The target is a GrpB family protein from Gammaproteobacteria, and the starting design is a 67-residue minibinder with two helices. Every structure and binding outcome here is a prediction from computer models, with nothing measured.

Target sequence: MENHLSNRVIEVVDYDPNWKNIFEIEKVALTQAIGNNAVKIDHIGSTSVIGLSAKPIVDILIEVSNLEGLDAADKNIAALGYTIKGENGISGRRYFQKGGNQRSHHVHAFQSSDLNLHRHKVFKAYLIAHPIIASEYGSLKSEAVSKSDNDINVYMTLKTSFINKHEKLALEWFDN

Starting design: SRKYEEVYPRYDELHEQAAKLLKEIVAILARHVSDPAERQRIIAEFQEIIRRIMAEALKELLQEAKS

The predicted pose of the binder on its target:
């Protein structure tokens, strides 16, 4: 049964240690596509946390020196199979998606000193340091899939309160 | 600002080793435990232990960076 928003496949699976290898392969390709403008490329999100159930989508964080230079590399990034999404709701972000309806990678890029770089890294550290909270997040994601009827917007809405709460707590924890 | 720029490379090395260990555990269980449900339960127990260890390692690295 198709949902009215997309044909995207939504699933949550047990942690796969091969996600690290998938990230490392893509890091090499993205480094070549972006060049020296890519200051740092990090594995983030749920697939970067050992033992956390997740959609099998590798989230990648890229710090760049210059956003305009990154935009000039759009053709190189597209050649890797990415769809270019621009800011996609977060000011100062460049967002890229790979895999179409069977999403495999998300790229989030920000210029150096953008606070979103800190936010993503701190949330990862927080989930690593708080295994019980990470387990709750995994359980919530499984519940959200069950209730979403394959509608990605419903899935994201069901997770929003948890993410907002814990991102705030993560920043407080890390800064103190 | 943040010292996680010093911490994360050290943590990433530990994470890589832990992920490799988990792959070996999965391979061993596939050879010795025929029931897929039992394998998954045992894998989950190892993941819980590894998460606890990695949580303590990250906390220690962060504390070192603050001192």
């Amino acid at each position: 049964m198709e949902n009215h928003l997309s044909n995207r496949v939504i699933e949550v699976v047990d942690y796969d240690p091969n996600w690290k290898n998938i990230f490392e392969i893509e890091k090499v390709a993205l480094t070549q596509a972006i060049g020296n403008n890519a200051v740092k490329i990090d594995h983030i999100g749920s697939t970067s946390v050992i033992g956390l159930s997740a959609k099998p989508i590798v989230d990648i964080l890229i710090e760049v020196s210059n956003l305009e230079g990154l935009d000039a590399a759009d053709k190189n990034i597209a050649a890797l199979g990415y769809t270019i999404k621009g800011e996609n709701g977060i000011s100062g972000r460049r967002y890229f998606q790979k895999g179409g309806n069977q999403r495999s990678h998300h790229v989030h890029a920000f210029q150096s000193s953008d606070l979103n770089l800190h936010r993503h890294k701190v949330f990862k550290a927080y989930l690593i340091a708080h295994p019980i909270i990470a387990s709750e997040y995994g359980s919530l994601k499984s519940e959200a899939v069950s209730k979403s009827d394959n509608d990605i917007n419903v899935y994201m809405t069901l997770k929003t309160s948890f993410i907002n709460k814990h991102e705030k707590l993560a920043l407080e924890w890390f800064d103190n | 600002s943040r010292k996680y720029e010093e911490v994360y490379p050290r943590y990433d090395e530990l994470h890589e080793q832990a992920a490799k260990l988990l792959k070996e555990i999965v391979a061993i269980l596939a050879r010795h435990v025929s029931d897929p449900a039992e394998r998954q339960r045992i894998i989950a127990e190892f993941q819980e232990i590894i998460r606890r260890i990695m949580a303590e390692a990250l906390k220690e690295l962060l504390q070192e960076a603050k001192s």

The binder's first helix runs from the target's His118 and Phe174, past Lys124, Ile128 and Ile50, to Pro17. Its second helix returns over the target's Gly51, Pro131 and Ala129 to Trp173. Each variant is compared with the reference, the best design so far, which at first is this one.

Is swapping histidine 15 to glutamine expected to increase affinity? No, a decrease is expected. In the first helix, His15 rests against the target's Ser48 and Ile50. Glutamine trades that packing for a hydrogen bond to the Ser48 backbone, and binder Lys66 loses its bond to the target's Asn176. Either loss could matter.

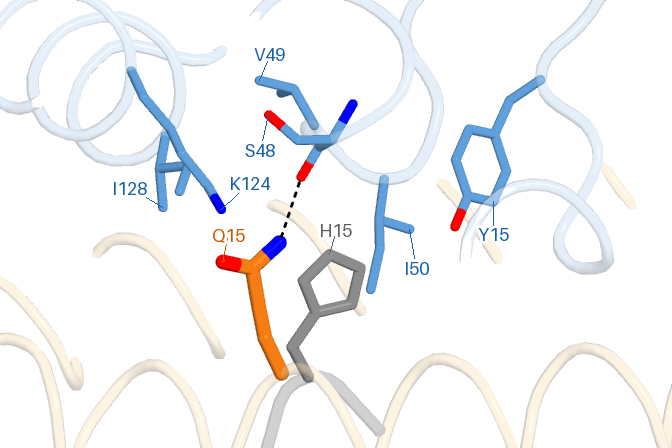
Histidine 15 to glutamine near the target's Ser48 and Ile50, with the old side chain gray, the new one orange and target residues blue. In every panel, a dashed line is a polar contact in that particular model; the text counts only contacts that most of the models share.

Do arginine 2 to tyrosine and alanine 18 to valine give the target a stronger partner? No, a far weaker one is predicted. In the reference's first helix, Arg2 has no lasting contact and Ala18 only grazes the target's Ile50. The variant cannot be placed reliably on the target, so contacts cannot explain the drop or single out either swap.

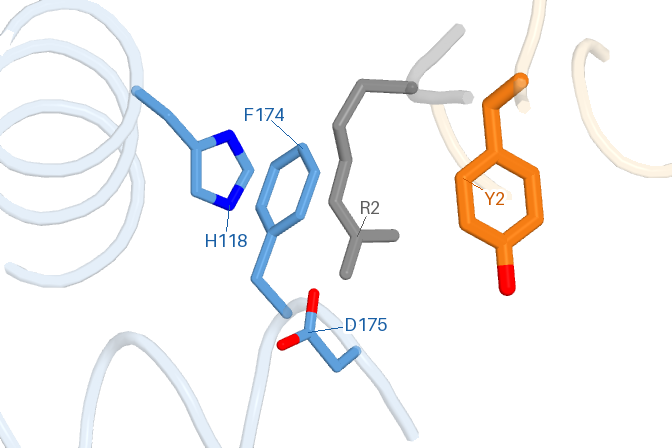
Arginine 2 to tyrosine, overlaid on the earlier design's pose, with the target's His118, Phe174 and Asp175.

Is predicted binding up, down or flat after tyrosine 11 to methionine? Up. Tyrosine leans on the target's Ile128 alone, while methionine also reaches Lys124 and Ala125. A flexible, nonpolar chain probably fits this helical surface better than a rigid ring. Next door, binder Asp12 gains a salt bridge to the target's Lys124. This variant becomes the reference.

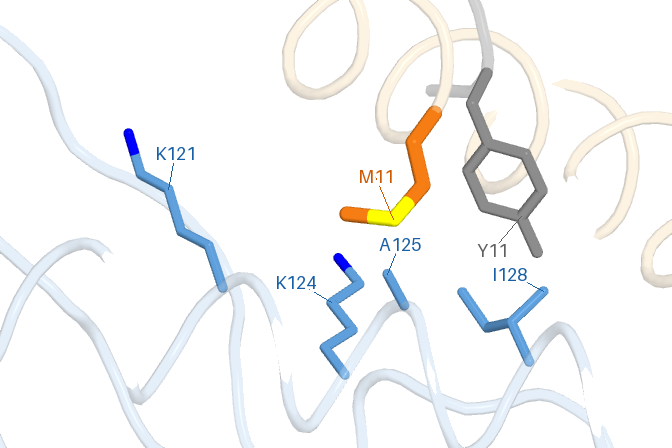
Tyrosine 11 to methionine beside the target's Lys124, Ala125 and Ile128.

Is the variant with tyrosine 4 to glutamine and lysine 23 to glutamine a stronger binder? Yes, it is predicted to be much stronger. Gln4 keeps tyrosine's contact with the target's Phe174 and adds a hydrogen bond to His118. Farther along the first helix, Gln23 stays against the target's Pro17 and now bonds to its backbone. Both amides seem to combine packing with hydrogen bonding, though their contributions cannot be separated. Both are carried forward.

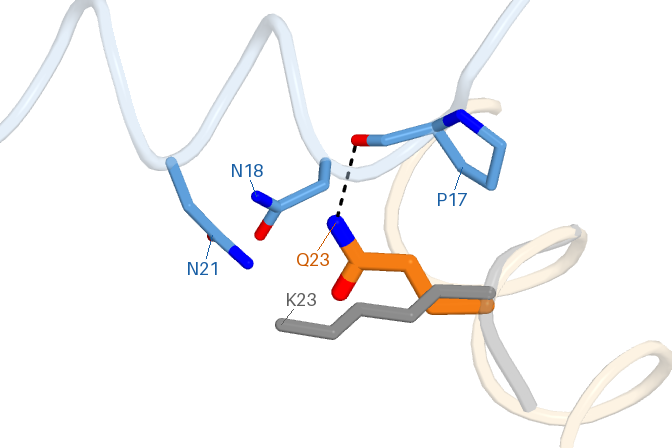
Lysine 23 to glutamine near the target's Pro17, Asn18 and Asn21.

Would you expect tyrosine 8 to phenylalanine, lysine 20 to aspartate and valine 26 to glutamine to destabilise the complex? No, it is predicted to be stabilised. Phe8 gives up tyrosine's hydrogen bonds but nestles against the target's Lys121, Val122 and Phe174. Asp20 forms a salt bridge with the target's own Lys20, where the binder's lysine had no stable contact. Gln26 rests on the target's Pro17, which valine only brushed. Packing and charge pairing may both help, and all three swaps enter the reference.

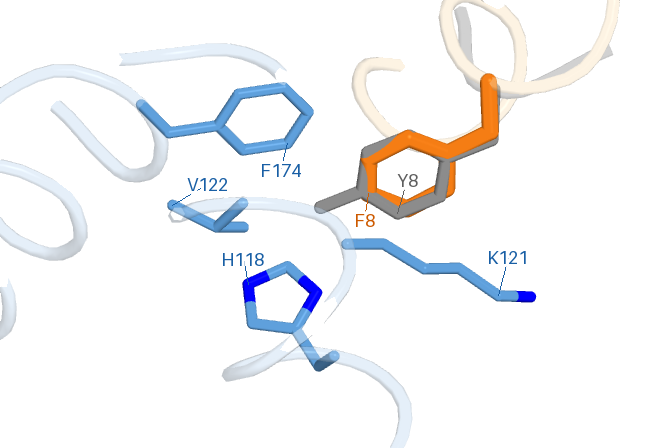
Tyrosine 8 to phenylalanine among the target's His118, Lys121, Val122 and Phe174.

Do glutamate 16 to leucine, arginine 51 to lysine and leucine 62 to isoleucine amount to a gain, a loss or neither? Neither, the models suggest. Leu16 still touches the target's Lys20, and Ile62 still meets Trp173 and Phe174. In the second helix, Arg51 hydrogen-bonds to the target's Ile50, Pro131 and Ser135, whereas lysine merely lies against Ile50. Those bonds may matter less than they appear to. The reference stays.

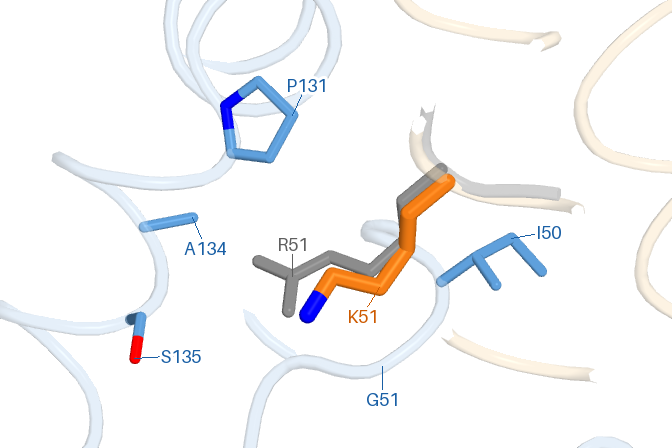
Arginine 51 to lysine near the target's Ile50, Pro131 and Ser135.

Should glutamate 16 to leucine with glutamine 26 to methionine raise affinity? No, essentially no change is expected. The new side chains touch the target's Lys20 and Pro17 respectively, as the old ones do. Making these contacts more hydrophobic seems to add nothing.

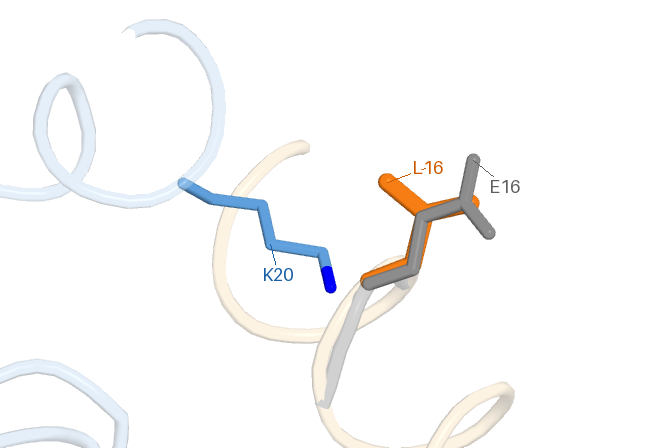
Glutamate 16 to leucine beside the target's Lys20.

Does the target get a stronger partner from alanine 18 to leucine, alanine 19 to glutamine and arginine 51 to isoleucine? No, an equivalent one is predicted. Leu18, though larger, makes less contact with the target's Ile50. Gln19 gains a hydrogen bond to the target's Tyr15, while Ile51 loses arginine's bonds but stays against the target's Ile50 and Pro131. Gains and losses may cancel.

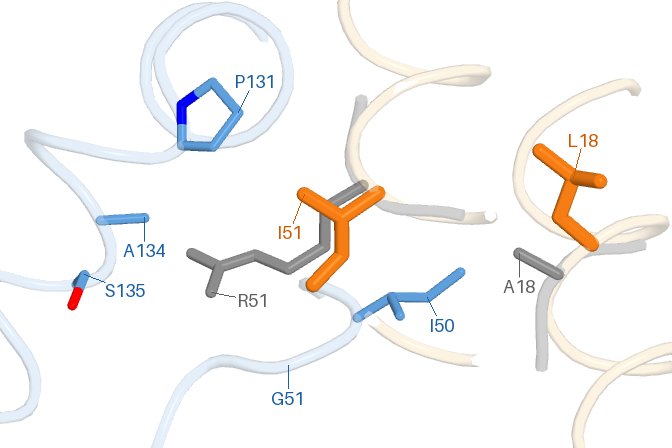
Arginine 51 to isoleucine and alanine 18 to leucine, with the target's Ile50, Gly51 and Pro131.

Which way does modelled binding move after histidine 15 to glutamine, alanine 19 to valine and arginine 51 to glutamine? It stays flat. Gln15 keeps a bond to the target's Ser48, loses one to Lys124, and shifts its packing to Ile128. Val19 adds contact with the target's Pro17 and Ile50, but binder Leu22 leaves Pro17. Gln51 retains one of arginine's bonds, to the target's Ile50 backbone. The contacts are reshuffled with no evident benefit.

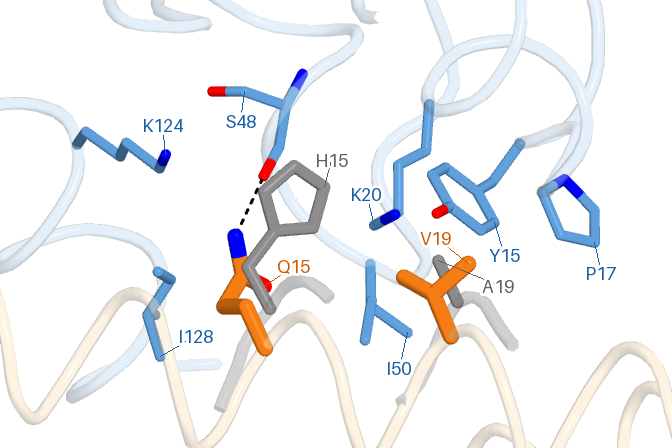
Histidine 15 to glutamine and alanine 19 to valine near the target's Pro17, Ser48, Ile50 and Ile128.

Is the variant with histidine 15 to glutamine and alanine 44 to asparagine a stronger binder? No, it is predicted to be equivalent. Gln15 again bonds to the target's Ser48 and leans on Ile128, perhaps making up for histidine's lost contacts. Position 44, in the second helix, has no regular target contact with either side chain.

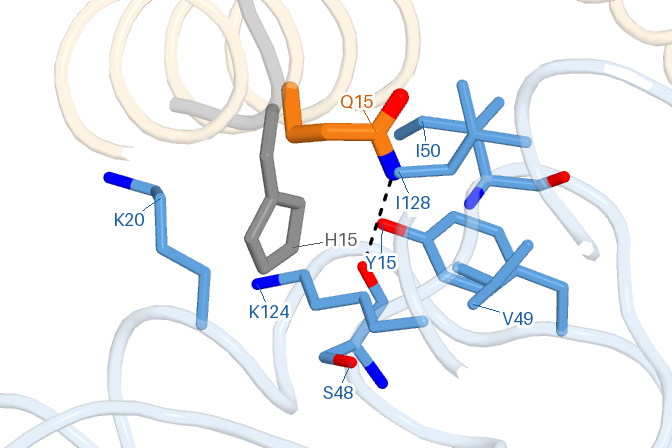
Histidine 15 to glutamine with the target's Ser48, Lys124 and Ile128.

Would arginine 10 to leucine and lysine 59 to aspartate destabilise the complex? Yes, destabilisation is predicted. Position 10 stays clear of the target either way. Lys59, in the second helix, lies against the target's Ala129 and donates a hydrogen bond to its backbone. Aspartate is shorter, cannot donate that bond, and scarcely reaches Ala129. This is the likelier cause, although neither swap is tested alone. Both are dropped.

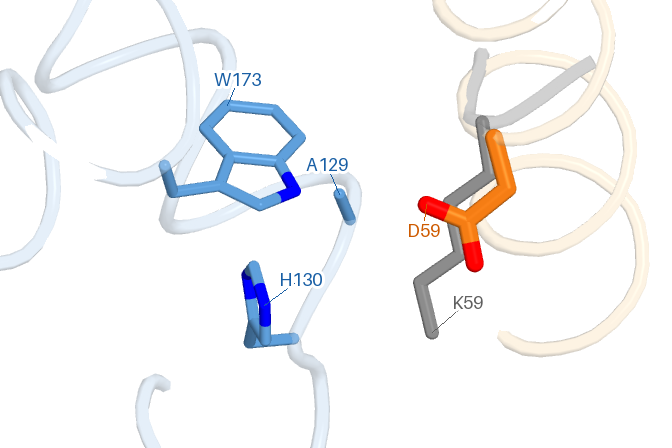
Lysine 59 to aspartate near the target's Ala129, His130 and Trp173.

Are glutamate 16 to asparagine and arginine 51 to methionine, together, a gain, a loss or neutral? Neutral, by prediction. Asn16 remains against the target's Lys20. Met51 covers the target's Ile50, Gly51 and Pro131 as arginine does, without the hydrogen bonds, again suggesting that they are dispensable.

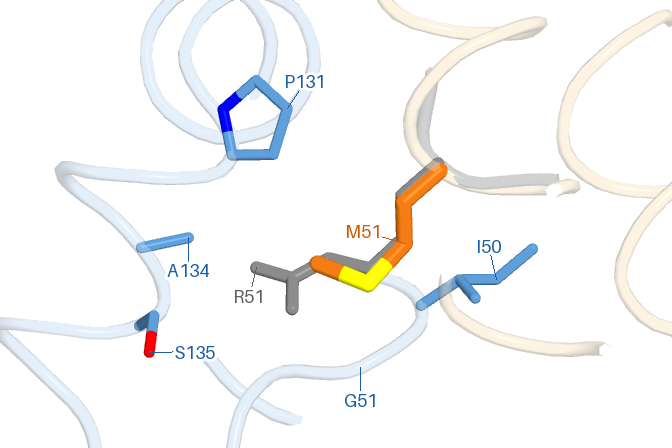
Arginine 51 to methionine beside the target's Ile50, Gly51 and Pro131.

Is histidine 15 to glutamine alone expected to increase the current reference's affinity? No, little change is expected. Glutamine keeps the bond to the target's Ser48 and exchanges histidine's other contacts for Ile128. In the starting design, where this swap lowers predicted binding, it makes no such contact with Ile128. That may explain the difference, and it shows how a swap's effect can depend on its surroundings.

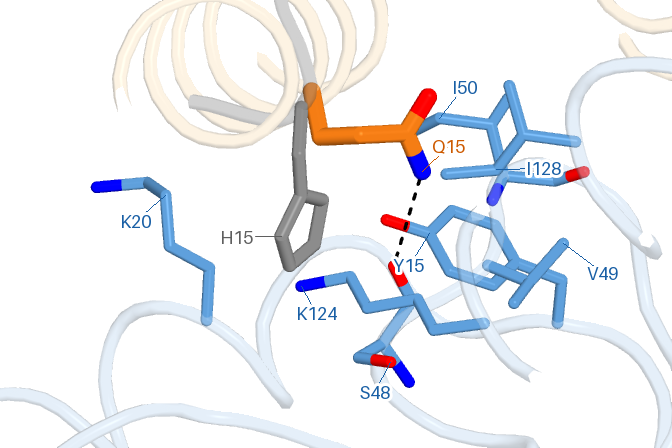
Histidine 15 to glutamine near the target's Ser48, Ile50 and Ile128.

Do glutamate 5 to isoleucine and glutamate 16 to arginine make a stronger partner for the target? No, the models give a comparable one. Ile5 loses glutamate's hydrogen bond to the target's His118, and Arg16 hardly meets the target's Lys20, whose charge it shares. Neither glutamate appears essential.

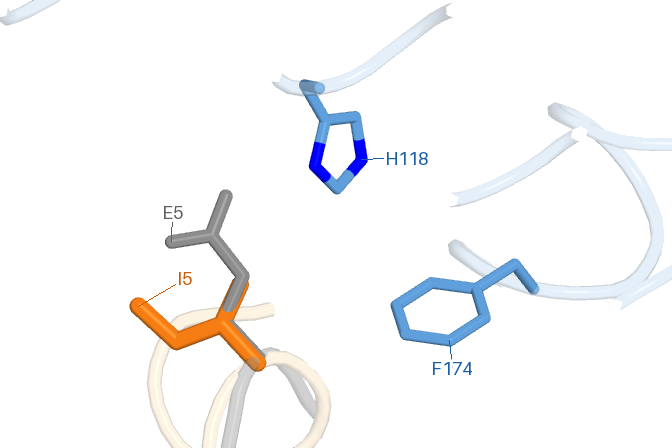
Glutamate 5 to isoleucine near the target's His118 and Phe174.

Does predicted binding rise, fall or hold after glutamine 4 to histidine and glutamine 26 to asparagine? It holds. Like glutamine in this reference, His4 touches the target's Phe174 and bonds to the Asp175 backbone. The shorter Asn26 only skims the target's Pro17, while binder Arg2 and Lys3 pick up contacts that may compensate.

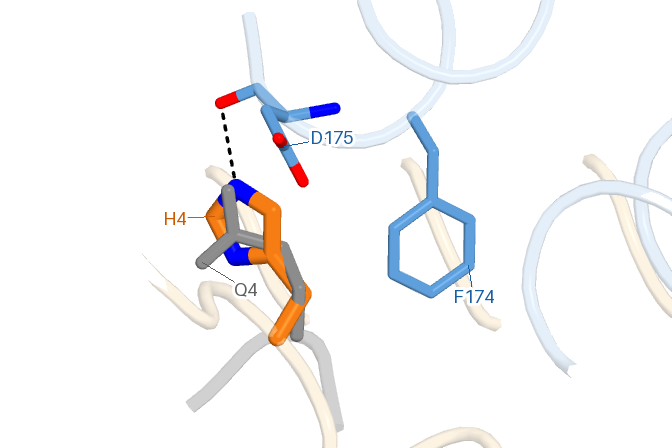
Glutamine 4 to histidine beside the target's Phe174 and Asp175.

Is the alanine 44 to asparagine variant a stronger binder? No, it is predicted to be about the same. Neither side chain engages the target, and new contacts from binder Gln40 and Gln47 bring no clear benefit.

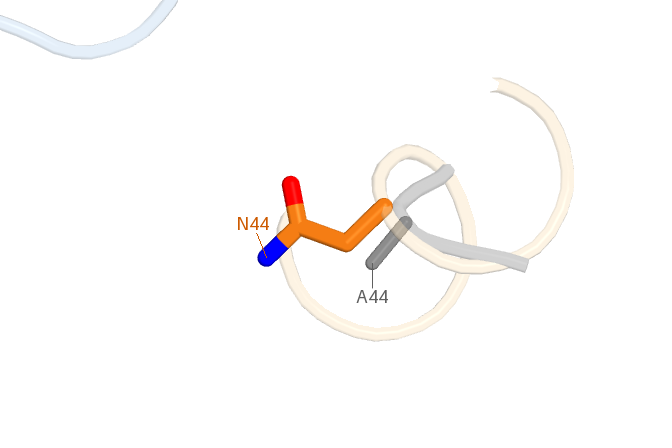
Alanine 44 to asparagine, with no target residue close enough to draw.

Would you expect leucine 29 to alanine and arginine 51 to methionine to destabilise the complex? No, its predicted stability is much the same. Position 29, in the first helix, lies off the interface, and Met51 again preserves arginine's packing against the target's Ile50, Gly51 and Pro131.

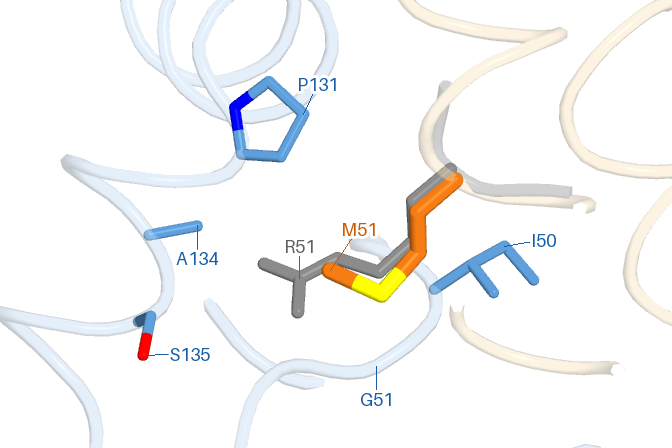
Arginine 51 to methionine with the target's Ile50, Gly51 and Pro131.

The best design overall carries Gln4, Phe8, Met11, Asp20, Gln23 and Gln26, all in the first helix. It is predicted to bind far better than the start, with a confidently modelled interface.

Final design: SRKQEEVFPRMDELHEQAADLLQEIQAILARHVSDPAERQRIIAEFQEIIRRIMAEALKELLQEAKS

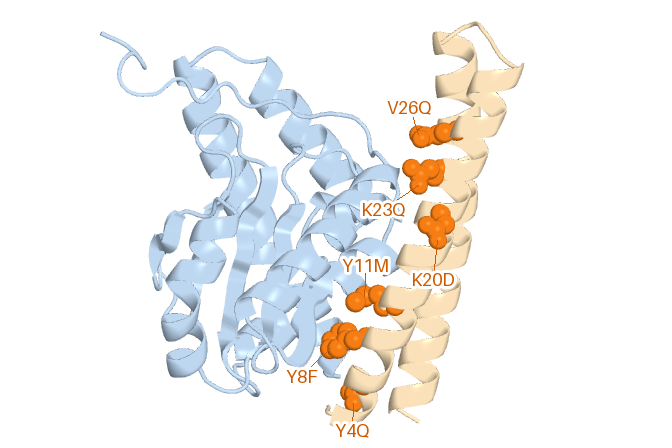
The whole final complex, with the target pale blue, the binder pale orange and side chains that differ from the start as orange spheres.

The predictions favor nonpolar packing along the target's helix from Lys121 to Ala129. Methionine at binder position 11 has the clearest support, flanked by Phe8 and, from the second helix, Met54 and Leu58, while Leu62 covers the target's Trp173 and Phe174. Around this core they favor glutamine at 4 and 23, aspartate at 20 opposite the target's Lys20, and glutamine at 26, though these gains come only in groups. Histidine at 15 remains the safer choice, and lysine at 59 is worth keeping for its bond to the target's Ala129.

Binder positions 16, 44 and 51 tolerate the changes tried without predicted gain. The models argue against combining tyrosine at 2 with valine at 18, or leucine at 10 with aspartate at 59.